# Fitting a helical minibinder to ribosomal protein bL17

The site on large ribosomal subunit protein bL17 from Clostridia poses a problem of mixed chemistry. Its helices present oily leucine, isoleucine, methionine and phenylalanine side chains among arginines, lysines and a glutamate. A binder has to cover the nonpolar surface while leaving each nearby charge either a partner or access to water.

Target sequence: MPGTRKLGRASAHRIAMLRAMVTFLFEKGKIETTVTRAKEVSAMAEKMITIAKTNSLHNKRLVMSFVTKEDVAKSLFDTIAPKYMDRNGGYTRITKIGPRRGDAAEMAIIELI

Starting binder, 73 residues: HHHLTPEELAEELERLKFQLAFYKMYLEILQKRLQRAIESGDEEEAEEAREMIKEVKEEMQELIETIKARKQQ

Folding the sequences together gives this model.
Amino acid sequence: MPGTRKLGRASAHRIAMLRAMVTFLFEKGKIETTVTRAKEVSAMAEKMITIAKTNSLHNKRLVMSFVTKEDVAKSLFDTIAPKYMDRNGGYTRITKIGPRRGDAAEMAIIELI
Amino acid sequence: HHHLTPEELAEELERLKFQLAFYKMYLEILQKRLQRAIESGDEEEAEEAREMIKEVKEEMQELIETIKARKQQ
Repeated sequence: MPGTRKLGRASAHRIAMLRAMVTFLFEKGKIETTVTRAKEVSAMAEKMITIAKTNSLHNKRLVMSFVTKEDVAKSLFDTIAPKYMDRNGGYTRITKIGPRRGDAAEMAIIELI
Repeated sequence: HHHLTPEELAEELERLKFQLAFYKMYLEILQKRLQRAIESGDEEEAEEAREMIKEVKEEMQELIETIKARKQQ
């Protein structure tokens, strides 16, 4: 299907943006984006934190295949995930900050707790 | 072209399997996004989520076929 690759390219672009935003969240502790994107970033970041609670070679490779910076992936295992060993889920918070100008998109801050 | 050594083939298969695991996680997230859009009556968001789900499923199918092909050496 000739058009499938172009549609797949659009999907790849969205996935690359998700990787980058999750990586930035782990690196910076918080990011600002639309509410819809914040929910996606939150869900994926929490999956990555849950994986990182078990510091195995398999999980290191899995996380490093997704997170775009090696030093950030290491901090996920060494610093970030250990903070949450006592709980299951709820590692991020989304705070709505209202619509932006132009398209009036609902904006939010997503941050690690 | 399949000039991969056994070790290179194993590494390539591992990379592809991790990519598939990521797509499965992303698909779960998109399905939840669709469910929320339907519950809130946001038809534009629901249609966007449906299209994204379709694209991810097509990418996953291509990836599954690539994994199958690599296993045939």

All the gains, losses and ties described here are computational estimates, and the structures are likewise computed rather than measured. Each trial makes one swap in the best binder so far, called the reference, and is judged against it.

1. R36Q changes Arg36 on the binder's first helix, whose positive charge lies near that of target Lys39. The modelled interaction stays about the same, and the starting design remains the reference. Gln36 has no consistent partner on the target. The like-charge pairing is gone, so it probably costs little in the first place.

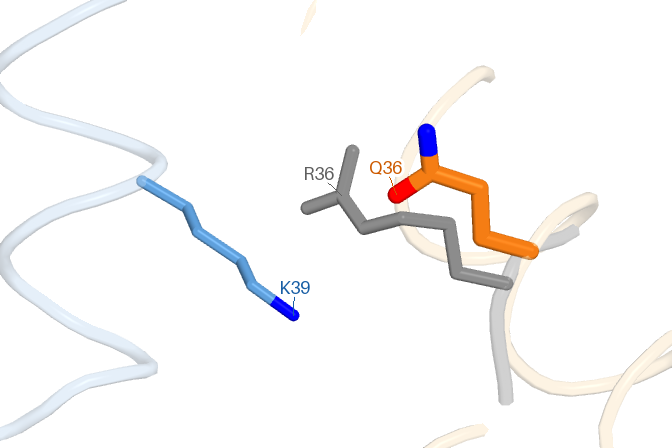
R36Q is shown near target Lys39, with the old side chain in gray, the new one in orange and the target residue in blue. Dashes in these pictures mark polar contacts in a single prediction; only those that persist from model to model count as bonds in the text.

2. I29Y replaces the binder's Ile29, which rests against target Glu40, Ala43, Met44 and Lys47 from the first helix. The variant comes out behind in the prediction and is set aside. Tyr29 still meets Glu40, Ala43 and Met44 but loses Lys47. A broad, rigid ring may follow this surface less closely than a compact, branched side chain.

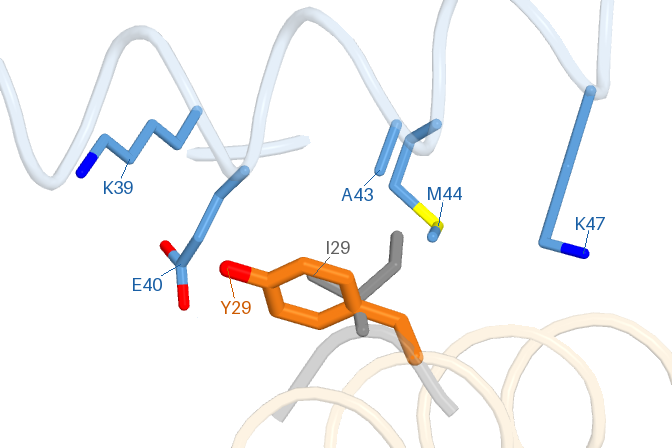
I29Y is shown with target Lys39, Glu40, Ala43, Met44 and Lys47.

3. R33L puts leucine in place of first-helix Arg33, which forms a salt bridge, a pairing of opposite charges, with target Glu40. The modelled interaction gets much weaker. The binder adopts a different placement, with Leu33 against target Ala12 and His13. Because the whole arrangement changes, the loss cannot simply be assigned to the missing salt bridge.

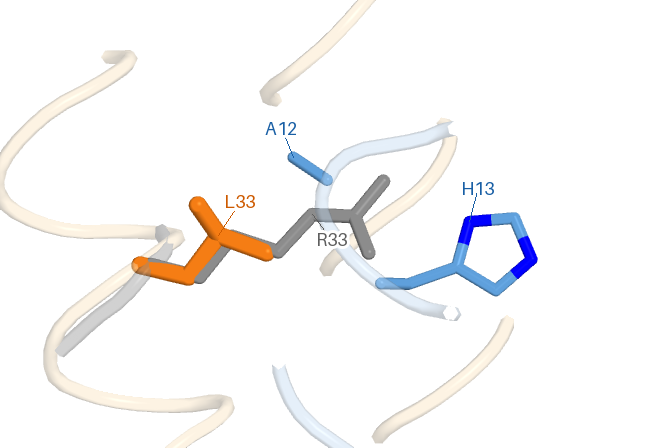
R33L is shown with target Ala12 and His13, the old binder superimposed on the new pose.

4. Y26I changes Tyr26, a first-helix residue that lies against target Ile15 and Leu18. The swap is predicted to destabilize the complex severely. No reliable placement emerges for the binder, so Ile26 has no contacts to interpret. Isoleucine is hydrophobic, but it may lack the reach and flat face needed here.

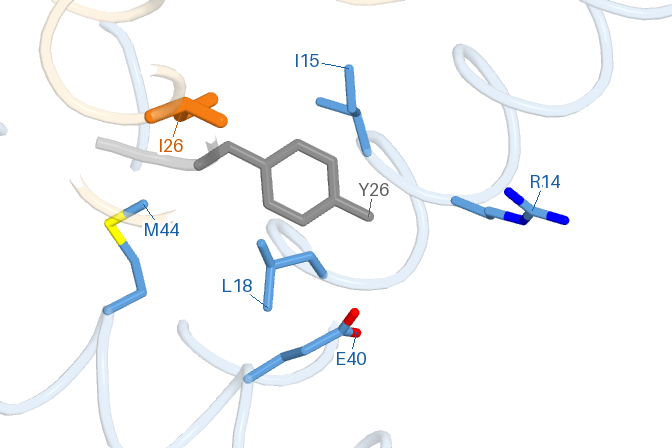
Target Arg14, Ile15, Leu18, Glu40 and Met44 are drawn around Y26I.

5. Y26F removes only the hydroxyl from the binder's Tyr26, leaving the ring that meets target Ile15 and Leu18. The modelled interaction gets weaker, and tyrosine stays. Phe26 touches the same pair, which suggests that the ring supplies the packing while the hydroxyl adds something, perhaps hydrogen bonding to nearby target Arg14 or Glu40.

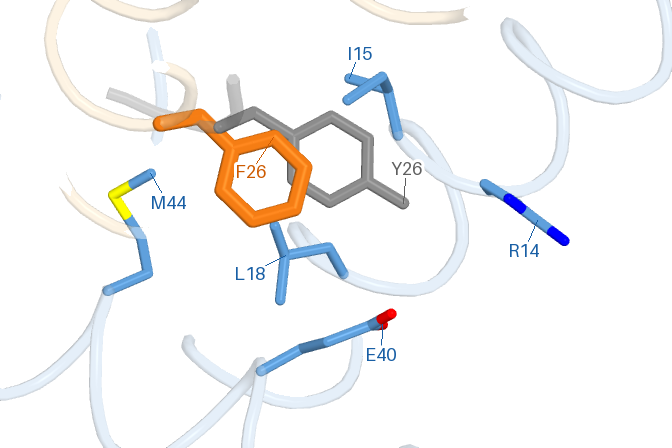
Y26F is shown among target Arg14, Ile15, Leu18, Glu40 and Met44.

6. M52W enlarges Met52, which leans on target Arg14 from the binder's second helix. In the prediction, this variant comes out behind. Trp52 keeps Arg14 and also reaches target Ala10 and Ser11. The wider contact does not explain the loss, though a stiff indole ring may be harder to accommodate than flexible methionine.

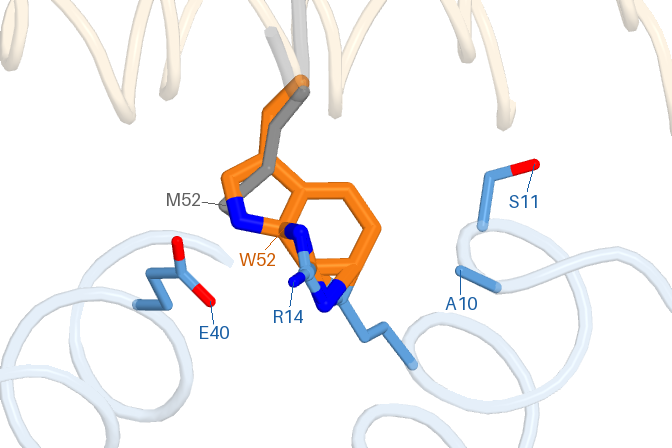
M52W is shown beside target Ala10, Ser11 and Arg14.

7. E14Q neutralizes first-helix Glu14, the salt-bridge partner of target Arg61. Predicted stability is essentially unchanged, and the swap is not kept. Gln14 still lies against Arg61, so a neutral polar side chain of similar length can apparently stand in for the charged one.

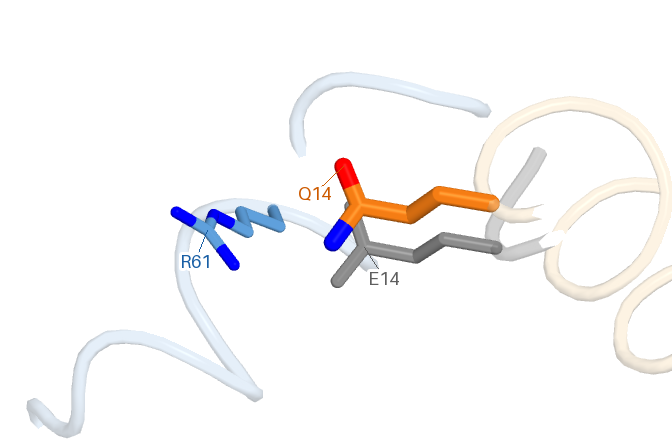
E14Q is shown next to target Arg61.

8. Y26L substitutes leucine for the binder's Tyr26, over target Ile15 and Leu18. The variant falls far behind in the prediction. Its position on the target is uncertain, as with isoleucine. Moving the branch point does not help, which supports the idea that the aromatic ring matters.

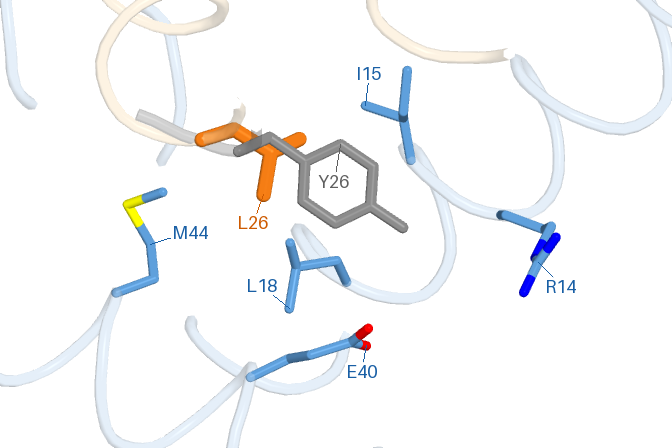
Y26L is shown with target Arg14, Ile15, Leu18, Glu40 and Met44.

9. R36K exchanges the binder's Arg36, near target Lys39, for another positive residue. This is predicted to destabilize the complex. Lys36 finds no lasting partner, while binder Tyr26 gains contact with target Arg14 and binder Phe18 loses target His58. These distant changes suggest a shift in seating, but they do not clearly explain the result.

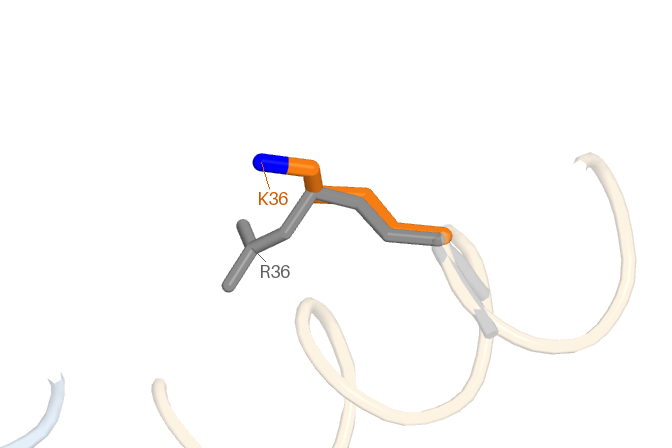
R36K is shown with the old binder superimposed on the new pose and no target residue near enough to draw.

10. Y23L replaces first-helix Tyr23, which sits against target Ile15. The modelled interaction gets stronger, and the Y23L design becomes the reference. Leu23 only grazes Ile15, so added contact does not account for the gain. One possibility is that a smaller side chain lets its neighbours settle more comfortably.

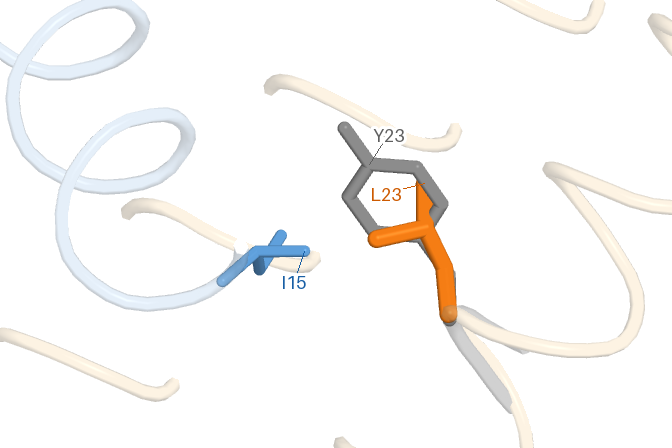
Y23L is shown beside target Ile15.

11. F18S shrinks first-helix Phe18, whose ring contacts target His58, Arg61, Leu62 and Ser65. Against the new reference, it comes out behind in the prediction. Ser18 merely brushes target Arg61, Leu62, Ser65 and Phe66, and binder Arg36 no longer lies near target Lys39. Serine is probably too small and polar to cover the patch beneath the ring.

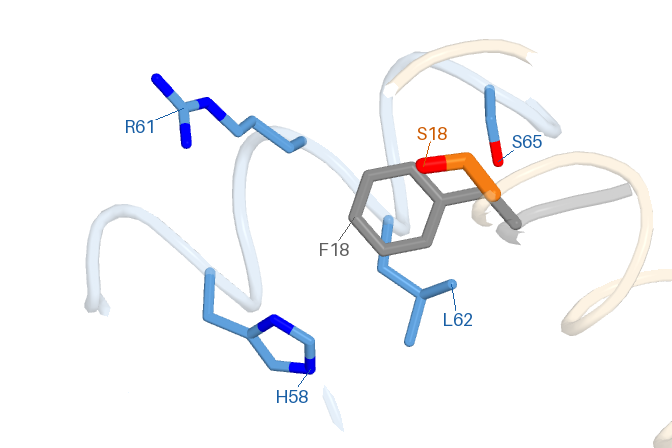
Target His58, Arg61, Leu62 and Ser65 are drawn around F18S.

12. I29M puts an unbranched chain in place of the binder's Ile29, against target Glu40, Ala43, Met44 and Lys47. A large destabilization is predicted. Met29 loses Glu40, the salt bridge from binder Glu28 to target Lys47 disappears, and binder Arg36 parts from target Lys39. Together with I29Y, this suggests that isoleucine's particular shape helps seat this stretch of helix.

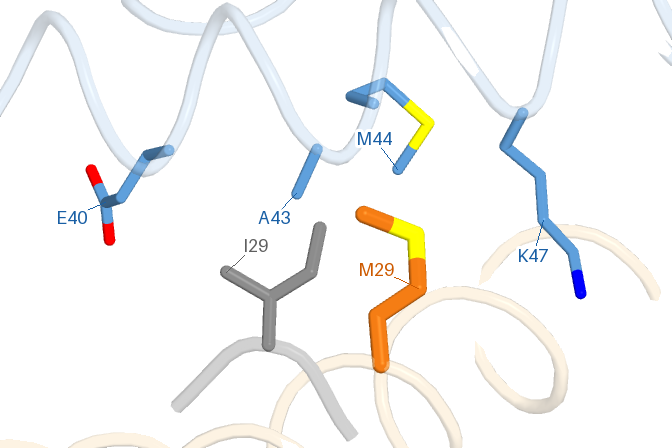
I29M is shown with target Glu40, Ala43, Met44 and Lys47.

13. E45R reverses the charge of second-helix Glu45, which has only glancing contact with target Thr36. The prediction puts the variant about level with the reference, which keeps its glutamate. Arg45 is just as marginal against Thr36, and probably remains wet enough for either charge to be tolerated.

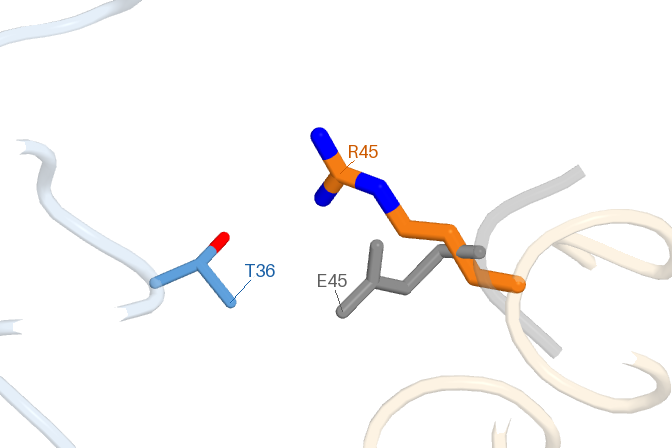
E45R is shown near target Thr36.

14. M25Y introduces a ring at first-helix Met25, which nestles against target Lys47, Met48 and Ile51. The modelled interaction gets far weaker, and the binder can no longer be placed with confidence. A plausible reading is that methionine bends to fit a space that cannot take tyrosine's rigid bulk or its hydroxyl.

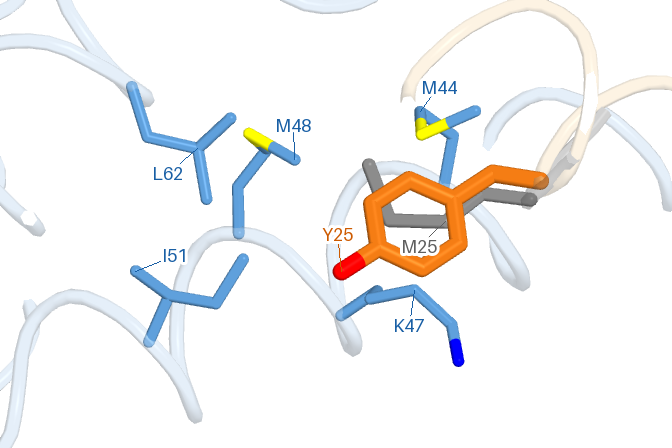
M25Y is shown among target Met44, Lys47, Met48, Ile51 and Leu62.

15. E14A trims the binder's Glu14, paired with target Arg61, to a methyl group. The swap is predicted to destabilize the complex. Ala14 makes no persistent contact; elsewhere, binder Tyr26 picks up target Glu40 and binder Arg36 leaves the vicinity of target Lys39. Since glutamine is tolerated in trial 7, reaching Arg61 seems to matter more than carrying a charge.

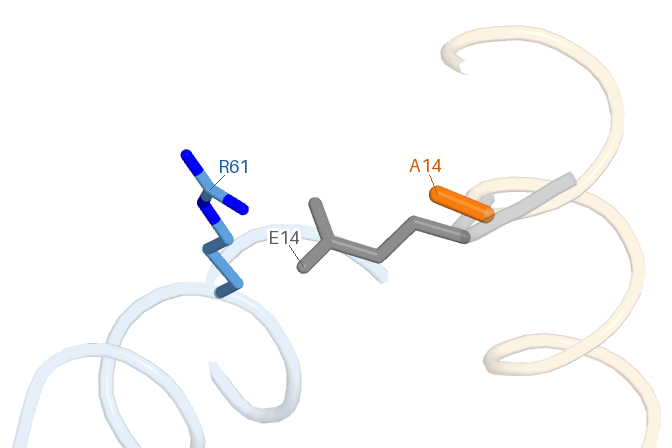
E14A is shown with target Arg61.

16. V56A shortens second-helix Val56, which just skims target Ser11. The modelled interaction holds steady, and valine is retained. Ala56 makes a backbone hydrogen bond with Ser11, and binder Tyr26 gains a hydrogen bond to target Arg14. Binder Phe22 trades target Ile15 and Met44 for Leu62 and Ser65. These gains and losses may roughly cancel.

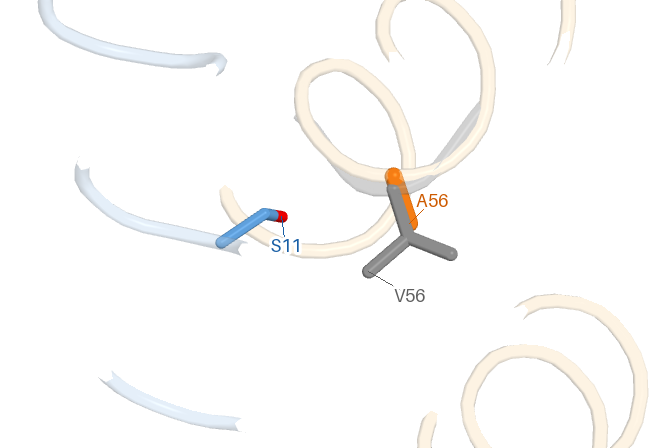
V56A is shown beside target Ser11.

17. E14Q again removes the charge that binder Glu14 offers target Arg61, now with Leu23 present. The prediction is close to a tie, so the reference stands. Gln14 touches Arg61 only lightly, binder Glu59 gains a hydrogen bond to target Ser11, and binder Arg36 is no longer close to target Lys39. The salt bridge again looks dispensable when a long polar side chain remains.

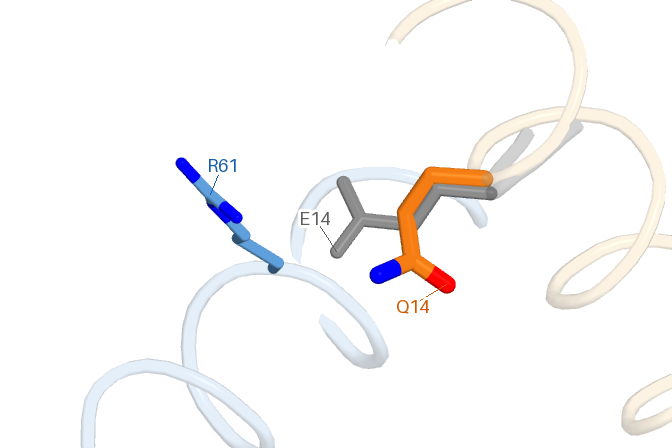
Target Arg61 is drawn beside E14Q.

18. Y26D places a short acid where the binder's Tyr26 covers target Ile15 and Leu18. It comes out far behind in the prediction, with no dependable bound arrangement. Aspartate is poorly suited to nonpolar neighbours, but isoleucine and leucine also fare very badly, so the missing ring is the likeliest shared cause.

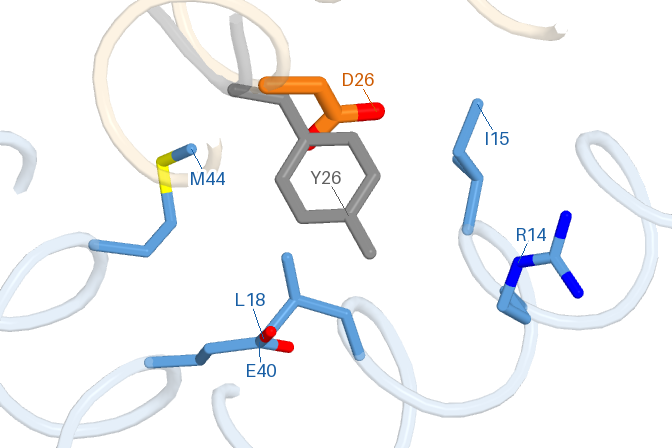
Y26D is shown with target Arg14, Ile15, Leu18, Glu40 and Met44, the variant superimposed on the earlier design's pose.

19. R33I replaces the binder's Arg33, which in this reference touches target Thr36 and forms a salt bridge with Glu40. The swap is predicted to stabilize the complex and is carried forward. Ile33 lies against target Lys39 and Glu40. Binder Glu45 gains a salt bridge to target Lys39, while binder Tyr26 and Met52 gain contact with target Glu40 and Ser11, respectively. Binder Ile29 loses target Glu40, binder Glu55 loses its salt bridge to target Arg14, and binder Arg36 separates from target Lys39. Isoleucine may suit the hydrocarbon stems of its charged neighbours. Hydrophobicity alone is an unlikely explanation given R33L, but that trial also lacks Leu23, so side-chain shape and background cannot be separated.

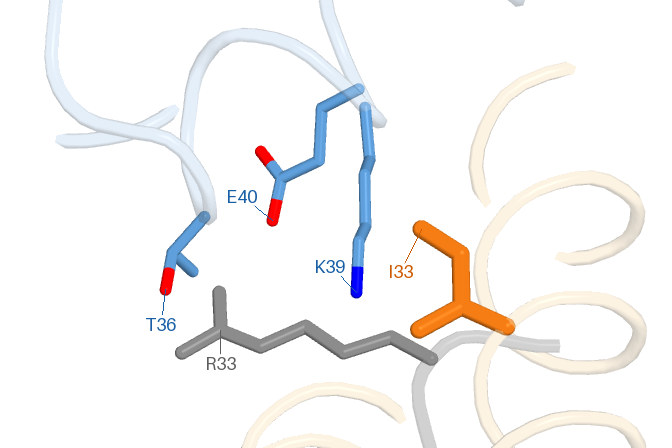
R33I is shown with target Thr36, Lys39 and Glu40.

The best design overall is Y23L+R33I, which comes out far ahead of the starting binder in the prediction.

Final sequence: HHHLTPEELAEELERLKFQLAFLKMYLEILQKILQRAIESGDEEEAEEAREMIKEVKEEMQELIETIKARKQQ

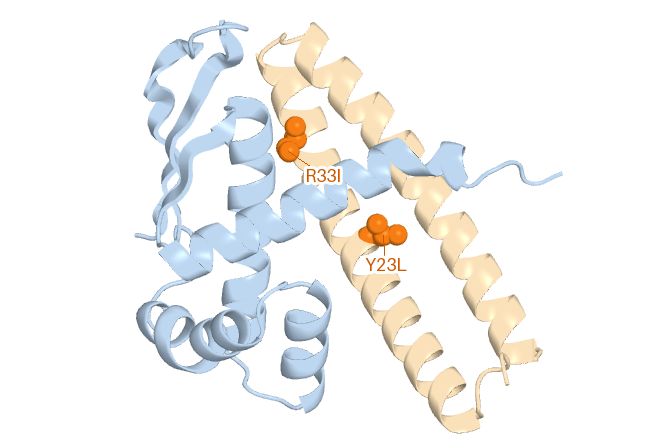
The final complex is shown with the target in pale blue, the binder in pale orange and the Y23L+R33I side chains as orange spheres.

The predictions favor a binder whose first helix lays closely fitted nonpolar side chains across the site. In the final model, whose interface is confidently predicted, binder Phe18 covers the patch around target Leu62, and binder Phe22, never varied, spans target Ile15, Leu18, Met44 and Phe66. Flexible Met25 and branched Ile29 continue the binder's stripe. Binder position 26 favors tyrosine, which rests on target Ile15 and Leu18 and hydrogen bonds to Arg14 and Glu40. Leucine is preferred to tyrosine at binder position 23 and, with it present, isoleucine to arginine at 33.

Around this core, binder Glu14, Glu28, Glu45 and Glu48 pair with target Arg61, Lys47, Lys39 and Arg14, respectively, although glutamine serves about as well at position 14. The predictions argue against removing the binder's rings at 18 or 26, adding rings at 25, 29 or 52, and using methionine at 29 or lysine at 36. Leucine should not be assumed to substitute for isoleucine at 33. Overall, they favor precise side-chain shape in the core, with long polar residues at the rim.